# Side-chain requirements of a minibinder against a bacterial molybdenum-pterin-binding protein

The site on this bacterial molybdenum-pterin-binding protein posed a problem of mixed chemistry. It combined arginine-rich helical surface, exposed backbone and strands bearing proline and aromatic rings, so a binder had to cover nonpolar surface without stranding the polar groups beside it.

Target sequence: MGKTARHGATATPGQGQRGLEPAQLSALEQAFRDWVAASRRQADRLSRQRLWLIFLLLRSTGARLGEVLALDPGRDLDLEPTRTLVRFRSNGGDREVPLPADVAEELRVALADPALLGSLGDDLSRLFDMDQGHVRRKFYERALEAGIPRELASPSVLRRSLARKLVRQDVPLPVVQRMLGQSSANLTAAFCDYSEDEAGLIVEEYLRREERRKTSARNRFAGQITRVLRGPVVSEIELTSLGGFKVYSVVTLDSVERLGIRPGVLATADIKAPWVQVTAGADEPVCTAANRYPGVVRRVLAHADEPVAAEVVAELADGTRMAAVITAESARRLGLKEGAPVWVSFGAFSVILNFG

The starting design was a 77-residue minibinder with two helices: GKKKEKLSLKEQEKKDNLELLGILYEGYIKQTKQAEKNIKVLKMKKPSKQIKELIENLKKIIEGLKIAFQGSFKEFF

Backbone model:
């Protein structure tokens, strides 16, 4: 954000009008942290800590302010190491929203703090029970301290900011709607019928992607197991991705039993970039790879200091981006360029299934 | 007088909902256009069972996106 956009008065059209930029979110977070740290009395610090937790929940879940203020930590927070989520109640039904690991840890620490519990009269159900007007005023103050324009200085901006981020990260629209608690969200709409667990898996994948966005593109399909074909030693597992692709993996019978693999179970299918093959042209390859998908080259990355290998990124029909690491000579020989039609393929034995 | 009153909480909530609806609309349009574009590309390929299945899945995705967005629109109006 340039100097002329510090208060939003000269914001570029379509930016900052609907939500906060990453830098603004960071500045707002820092303003809250500084505010908590600046308290001189324990009662003030504990009150400001409660507001900090409310901010974290709003930012990470996109929930309405009233929904966060109505939370009962004992009933609505699941902070076990293997599953961290918050449950919200709404007229359209309850929903579960996964929590980022750092937010979950902040909540764990706060719930274990005797000073905080004592300040609530040993009643944790009161942790988030604060006056809405008070919360809105304190949010407004921190937002102005962070240089956020007045028109964006309300807690609802966090909900819009998260919605925009999820949409831009290609999270399916019905999943975004359900996470945000829209009563009209219909996970049973046609091809987009997602259970609460499936929606949670999608959001967890988004959170993992955010943590690793500096790394190479990851080849991952999130979805549901739709078929298990058992053999005497191994089983072929069919995963149907959220984009409608069938992904095949081969696992041992021991893994099927140990991991509880059966139709309906949520999973991700991971494939390492060197195991992905790219075939130029429009024709489906005649090959042993069980997984074959048409796509379009979006990027060919060849570095002058790497004469052996090149990276090709292809986009599949559902917007999934797949990275392949191939020889630089192969990339040249095939003439792979942005916009070129290709087929992406990989073997079933190259697919790693992850559950949970 | 010259004193301007801020939007009531109810009016602010309606404005916030409309801005959220705009974001969801952007997602609906983006995801629909991408699916339509992908159908176009697949129709240029040599027909196969897999190509036909992908096209049908994309059509179902487009219809699902329409239903999902219409639900949000109805909720606000």
């Amino acid at each position: 954000m340039g100097k002329t956009a510090r208060h939003g008065a000269t914001a570029t059209p379509g930016q900052g009008q609907r939500g906060l930029e990453p830098a603004q979110l960071s500045a707002l977070e820092q303003a809250f942290r500084d505010w908590v740290a600046a308290s001189r009395r324990q009662a003030d610090r504990l009150s400001r800590q409660r507001l900090w937790l409310i901010f974290l929940l709003l930012r990470s879940t996109g929930a309405r302010l009233g929904e966060v203020l109505a939370l009962d930590p004992g009933r609505d927070l699941d902070l076990e190491p293997t599953r961290t989520l918050v449950r919200f109640r709404s007229n359209g039904g309850d929903r579960e929203v996964p929590l980022p690991a750092d937010v979950a840890e902040e909540l764990r620490v706060a719930l274990a703090d005797p000073a905080l519990l004592g300040s609530l009269g040993d009643d944790l159900s009161r942790l988030f029970d604060m006056d809405q007007g008070h919360v809105r005023r304190k949010f407004y103050e921190r937002a102005l301290e962070a240089g956020i324009p007045r028109e964006l200085a309300s807690p609802s901006v966090l909900r819009r900011s998260l919605a925009r981020k999820l949409v831009r990260q290609d999270v399916p629209l019905p999943v975004v709607q359900r996470m945000l608690g829209q009563s009209s969200a219909n996970l049973t709409a046609a091809f987009c019928d997602y259970s609460e667990d499936e929606a949670g898996l999608i959001v967890e994948e988004y959170l993992r992607r955010e943590e690793r966005r500096k790394t190479s593109a990851r080849n991952r399909f999130a979805g549901q197991i739709t078929r298990v074909l058992r053999g005497p030693v191994v089983s072929e597992i069919e995963l149907t991705s959220l984009g409608g692709f069938k992904v095949y993996s081969v696992v041992t019978l021991d893994s099927v039993e140990r991991l509880g693999i059966r139709p309906g179970v949520l999973a991700t299918a991971d494939i390492k970039a060197p195991w992905v093959q790219v075939t130029a042209g429009a024709d489906e390859p005649v090959c042993t790879a069980a997984n074959r998908y048409p796509g379009v080259v979006r990027r060919v990355l060849a570095h002058a200091d790497e004469p052996v290998a090149a990276e090709v990124v292809a986009e599949l029909a559902d917007g999934t981006r797949m990275a392949a690491v191939i020889t630089a000579e192969s990339a040249r020989r095939l003439g792979l360029k942005e916009g070129a039609p290709v087929w992406v393929s990989f073997g079933a034995f190259s697919v790693i299934l992850n559950f949970g | 007088g010259k004193k301007k009153e801020k939007l009531s909480l109810k009016e602010q909530e309606k404005k916030d909902n409309l801005e959220l609806l705009g974001i969801l609309y952007e997602g609906y349009i983006k995801q629909t256009k991408q699916a339509e574009k992908n159908i176009k590309v697949l129709k240029m390929k040599k027909p196969s069972k897999q190509i036909k299945e992908l096209i049908e899945n994309l059509k179902k995705i487009i219809e699902g996106l329409k239903i999902a967005f219409q639900g949000s629109f109805k909720e606000f109006f």

Each variant was made from the running best and compared with it. All structures and binding outcomes came from computation, and none was measured.

## Helix 1 and the C-terminus

The first variant carried Glu19Arg in helix 1, where the binder's glutamate had formed a salt bridge with target Arg18 and rested against Arg160. The predicted effect was negative, and glutamate was retained. The variant could not be placed reliably on the target, probably because a positive charge now faced two arginines.

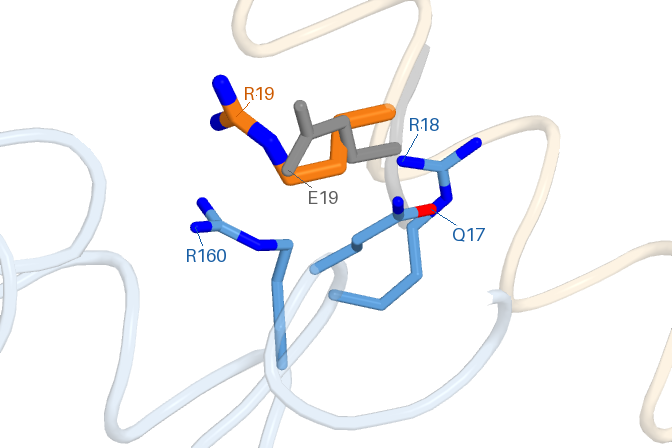
Glu19Arg, overlaid on the earlier design's pose, with the old side chain gray, the new one orange and target Gln17, Arg18 and Arg160 blue. These views use one predicted model apiece and draw its polar contacts as dashes; the discussion ignores those that don't recur across predictions.

Phe77Leu changed the binder's terminal residue, which had no stable contact with the target. The substitution was predicted to strengthen binding and entered the running best. Leucine made no stable contact either. Elsewhere, binder Leu20 met target Arg160, binder Lys37 no longer approached the like charge of target Arg298, and binder Leu42 and Leu54 left target Pro294. Any benefit was presumably indirect.

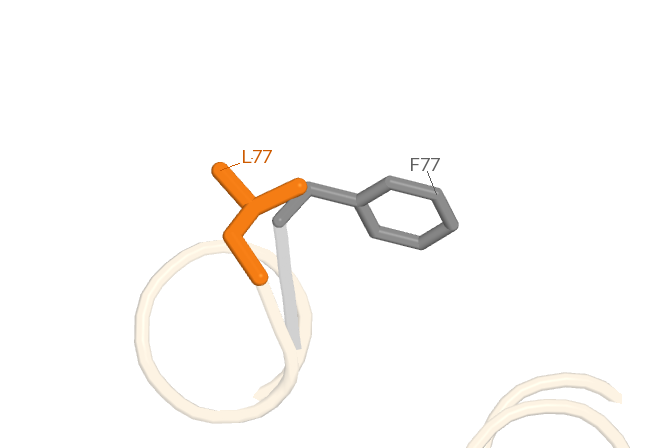
Phe77Leu, with the old binder overlaid on the new pose and no target residue near enough to draw.

## Helix 2, the connecting loop and the N-terminus

Asn57Leu lay in helix 2. The asparagine had touched target Phe191 and Gly244 in the starting design but had no consistent partner in the running best. Binding was predicted to weaken, and the variant was set aside. Leucine found no lasting partner and the binder shifted position, although the local contacts did not explain why.

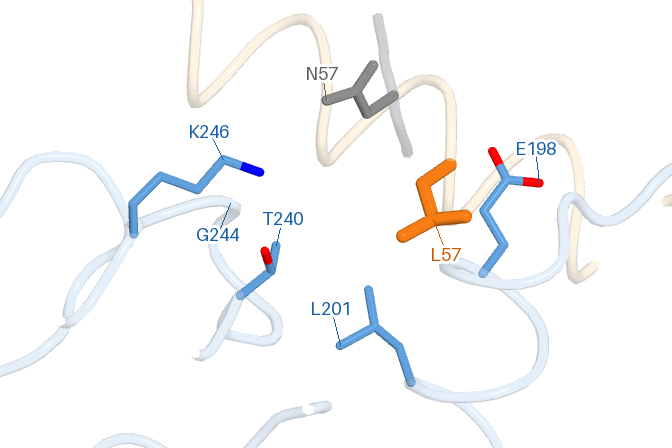
Asn57Leu with target Glu198, Leu201, Thr240, Gly244 and Lys246.

In the loop between the helices, Lys45Phe replaced a lysine that had no persistent target contact in the running best. Its predicted effect was positive, and it was carried forward. The phenylalanine lay against target Ala282, Pro294, Gly295, Pro341, Val342 and Trp343. Binder Val41 and Leu42 also engaged target Val296 and Pro294, respectively, and binder Glu13 formed a salt bridge with target Arg64. An aromatic ring probably covered this largely nonpolar patch better than a flexible, charged chain that is costly to remove from water.

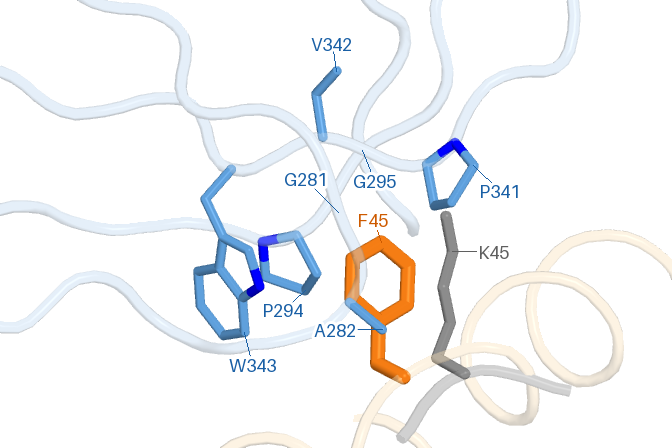
Lys45Phe with target Ala282, Pro294, Gly295, Pro341, Val342 and Trp343.

Glu5Gln neutralized a residue near the binder's N-terminus that had no regular target partner. Predicted binding was essentially unchanged, so Glu5 stayed. Glutamine was likewise unengaged, suggesting that this charge mattered little. Farther away, binder Lys30 gained a hydrogen bond to the backbone of target Arg168.

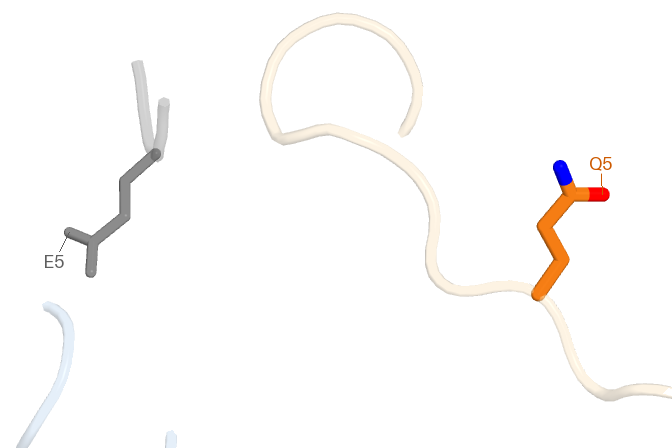
Glu5Gln, with the old binder overlaid on the new pose and no target residue within drawing distance.

## Side chains facing the target backbone

Gln31Asn and Leu54Gln were made together. In helix 1, Gln31 had hydrogen-bonded to the backbone of target Val171 and Leu173 and touched Pro172; in helix 2, Leu54 had covered target Phe245 and Pro294. The pair was predicted to weaken binding and was not kept. Asn31 retained only the bond to Leu173, and Gln54 only the contact with Phe245. Shorter reach at one position and added polarity at the other were both plausible causes, which this variant could not separate.

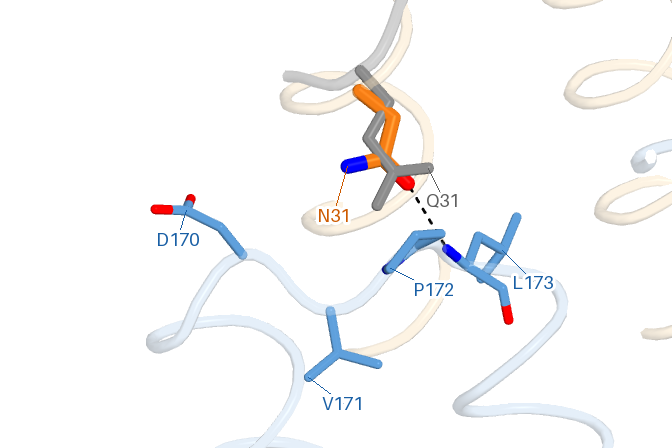
Gln31Asn with target Asp170, Val171, Pro172 and Leu173.

Gln50Glu altered a helix 2 amide that had hydrogen-bonded to the backbone of target Arg292. The predicted effect was negative, leaving the running best as it was. Glutamate held no stable contact. Binder Ile51 and Ile61 lost target Trp343 and Phe191, respectively, although binder Ile67 gained target Ala190. A carboxylate cannot donate a hydrogen bond to a backbone carbonyl, which probably explained the result, and nearby target Glu284 may also have repelled it.

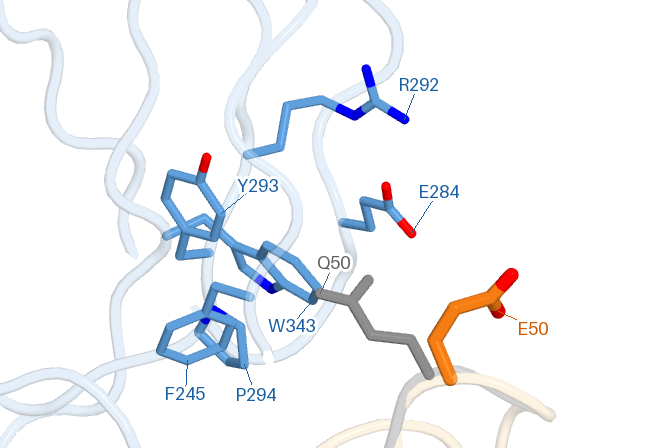
Gln50Glu with target Phe245, Glu284, Arg292, Tyr293, Pro294 and Trp343.

## The ends of helix 2 and the middle of helix 1

Phe73Lys and Phe76Leu removed two rings from the far end of helix 2. Phe73 had lacked a stable target contact, whereas Phe76 had leaned on target Gln182. Together they were predicted to strengthen binding, and both joined the running best. Lys73 remained unengaged and Leu76 only grazed Gln182. Binder Lys30 and Glu75 gained hydrogen bonds to the backbone of target Arg168 and Ser184, respectively, while binder Glu13 and Leu65 lost target Arg64 and Leu173. The helix end may have settled more favorably, but neither substitution could be credited alone.

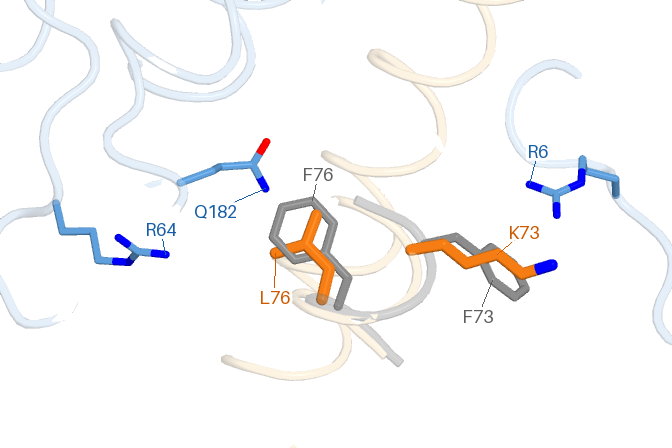
Phe73Lys and Phe76Leu with target Arg6, Arg64 and Gln182.

The next variant combined Leu24Pro with Gln50Asn. Leu24, in helix 1, had touched target Leu173, while Gln50 by now bonded to target Glu284 and the Arg292 backbone and lay against Trp343. The predicted effect was strongly negative, and both substitutions were discarded. No reliable bound arrangement emerged. Proline probably disrupted the helix, and the shorter amide may have fallen short of its partners, but their shares remained unresolved.

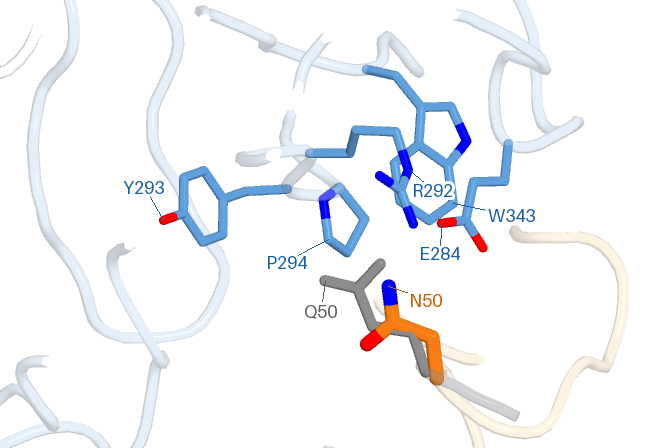
Gln50Asn with target Glu284, Arg292, Tyr293, Pro294 and Trp343.

Ala68Ser added a hydroxyl in helix 2, where alanine had touched target Pro174 and bonded through its own backbone to target Gln177. The predicted effect was neutral, and alanine was retained. Serine kept the backbone bond, which may explain the tolerance, but lost the Pro174 contact. Binder Ile61 also left target Phe191, and binder Glu75 lost its bond to the target Ser184 backbone.

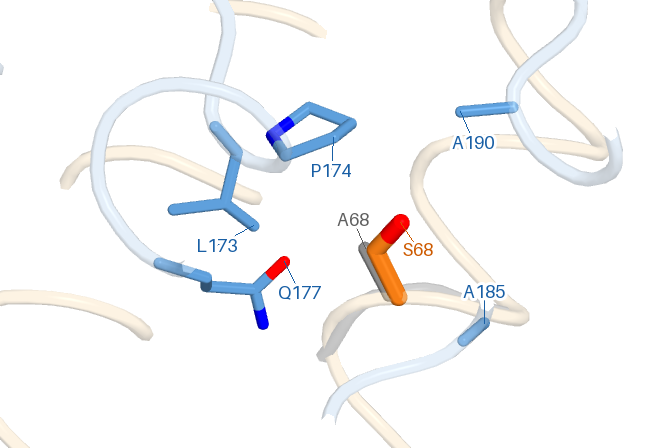
Ala68Ser with target Leu173, Pro174, Gln177, Ala185 and Ala190.

## Along the two helical faces

Asn38Phe replaced a helix 1 residue that had touched target Ala317 and hydrogen-bonded to its backbone. Predicted binding hardly moved, and the running best stood. The ring lay across target Glu315, Leu316 and Ala317, and binder Gln34 gained a bond to target Asp170. These additions may have offset the lost hydrogen bond and reduced contact at binder Leu42, Phe45 and Glu75.

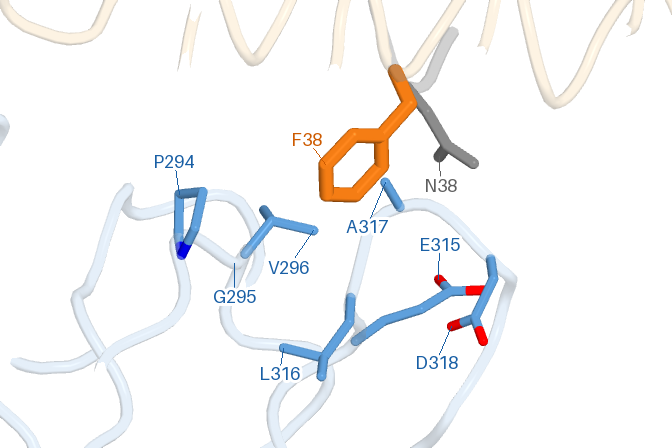
Asn38Phe with target Pro294, Val296, Glu315, Leu316 and Ala317.

Ile23Val shortened a helix 1 side chain nestled among target Arg18, Arg160, Ala163 and Arg164. No appreciable change in binding was predicted, so isoleucine remained. Valine kept Ala163 and Arg164 and touched target Gln17 in place of the other arginines, suggesting that a smaller branched side chain sufficed.

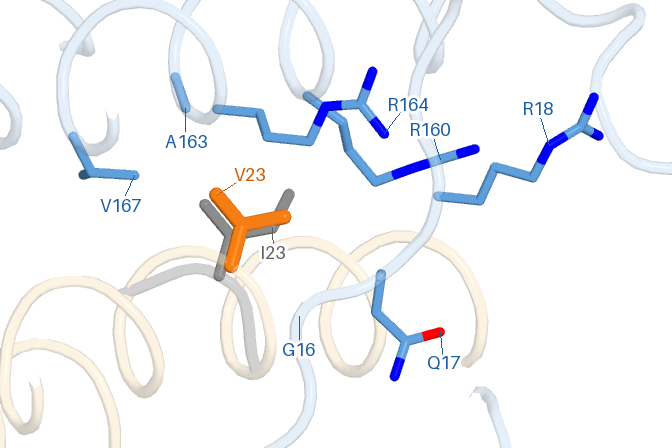
Ile23Val with target Gln17, Arg18, Arg160, Ala163 and Arg164.

Asp16Thr was paired with Gln50Met. In helix 1, Asp16 had hydrogen-bonded to target Ser156 and formed a salt bridge with Arg160; Gln50 had engaged target Glu284, Arg292 and Trp343. This combination was predicted to weaken binding and was dropped. Threonine hydrogen-bonded to Ser156 and Arg160 but offered no charge, while methionine kept only the Trp343 contact. The missing salt bridge, the missing amide bonds or both could have been responsible.

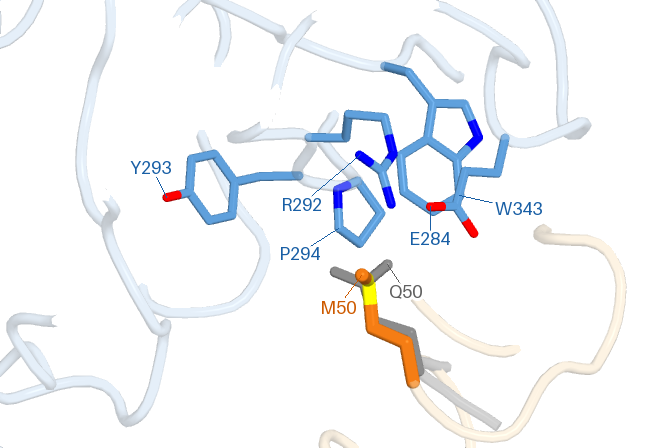
Gln50Met with target Glu284, Arg292, Tyr293, Pro294 and Trp343.

Glu26Gln removed a helix 1 charge that had only brushed target Arg18 and Val167. The predicted effect was negligible, and Glu26 stayed. Glutamine made the same glancing contacts, so the position was probably too peripheral for charge to matter. Elsewhere, binder Leu65 regained target Leu173, while binder Ala68 and Glu75 lost target Pro174 and the Ser184 backbone, respectively.

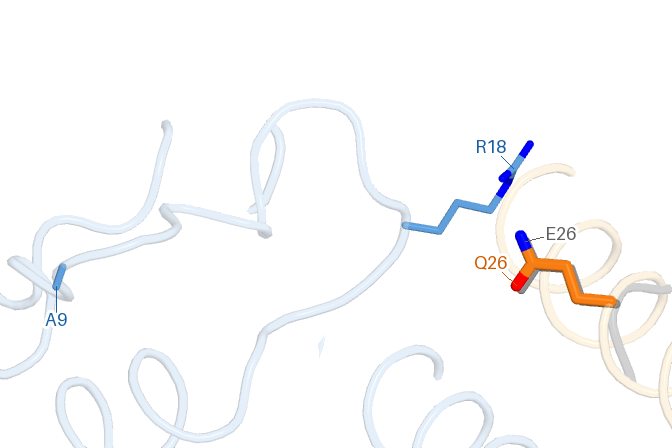
Glu26Gln with target Ala9 and Arg18.

Gly71Ser added a side chain where helix 2 had lightly touched target Ser184. Binding was predicted to stay about the same, and the substitution was not adopted. Serine hydrogen-bonded to Ser184, but binder Glu75 lost its bond to that residue's backbone and binder Ala68 left target Pro174. The gain and losses may have cancelled.

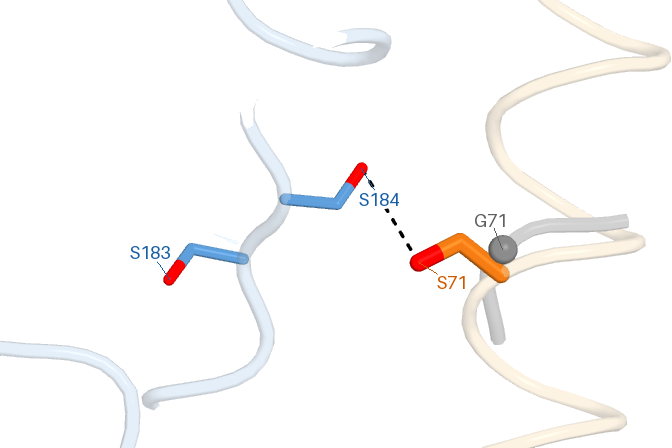
Gly71Ser with target Ser183 and Ser184.

## The interface as a whole

The overall best design carried Lys45Phe, Phe73Lys, Phe76Leu and Phe77Leu. Its interface was modelled with confidence, and its predicted binding was far better than that of the starting design.

Final sequence: GKKKEKLSLKEQEKKDNLELLGILYEGYIKQTKQAEKNIKVLKMFKPSKQIKELIENLKKIIEGLKIAFQGSKKELL

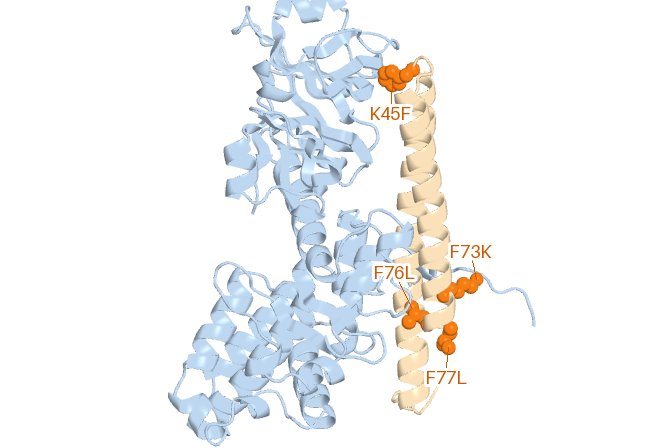
The final complex, with the target pale blue, the binder pale orange and side chains that differ from the start as orange spheres.

The predictions favored an aromatic ring at binder position 45, covering target Pro294 and Trp343, and acidic Glu19 facing target Arg18. They also favored glutamine at position 50: every variant replacing it fared worse, although only glutamate was tested alone. Paired substitutions gave less certain support for an acid at 16, a helix-compatible nonpolar residue at 24, a long amide at 31 and a nonpolar side chain at 54. Replacing the C-terminal phenylalanines was favorable for reasons the contacts left unclear, while positions 5, 23, 26, 38, 68 and 71 tolerated the substitutions tried without gain. The predictions argued against positive charge at 19, negative charge at 50, leucine at 57 and, probably, proline within helix 1.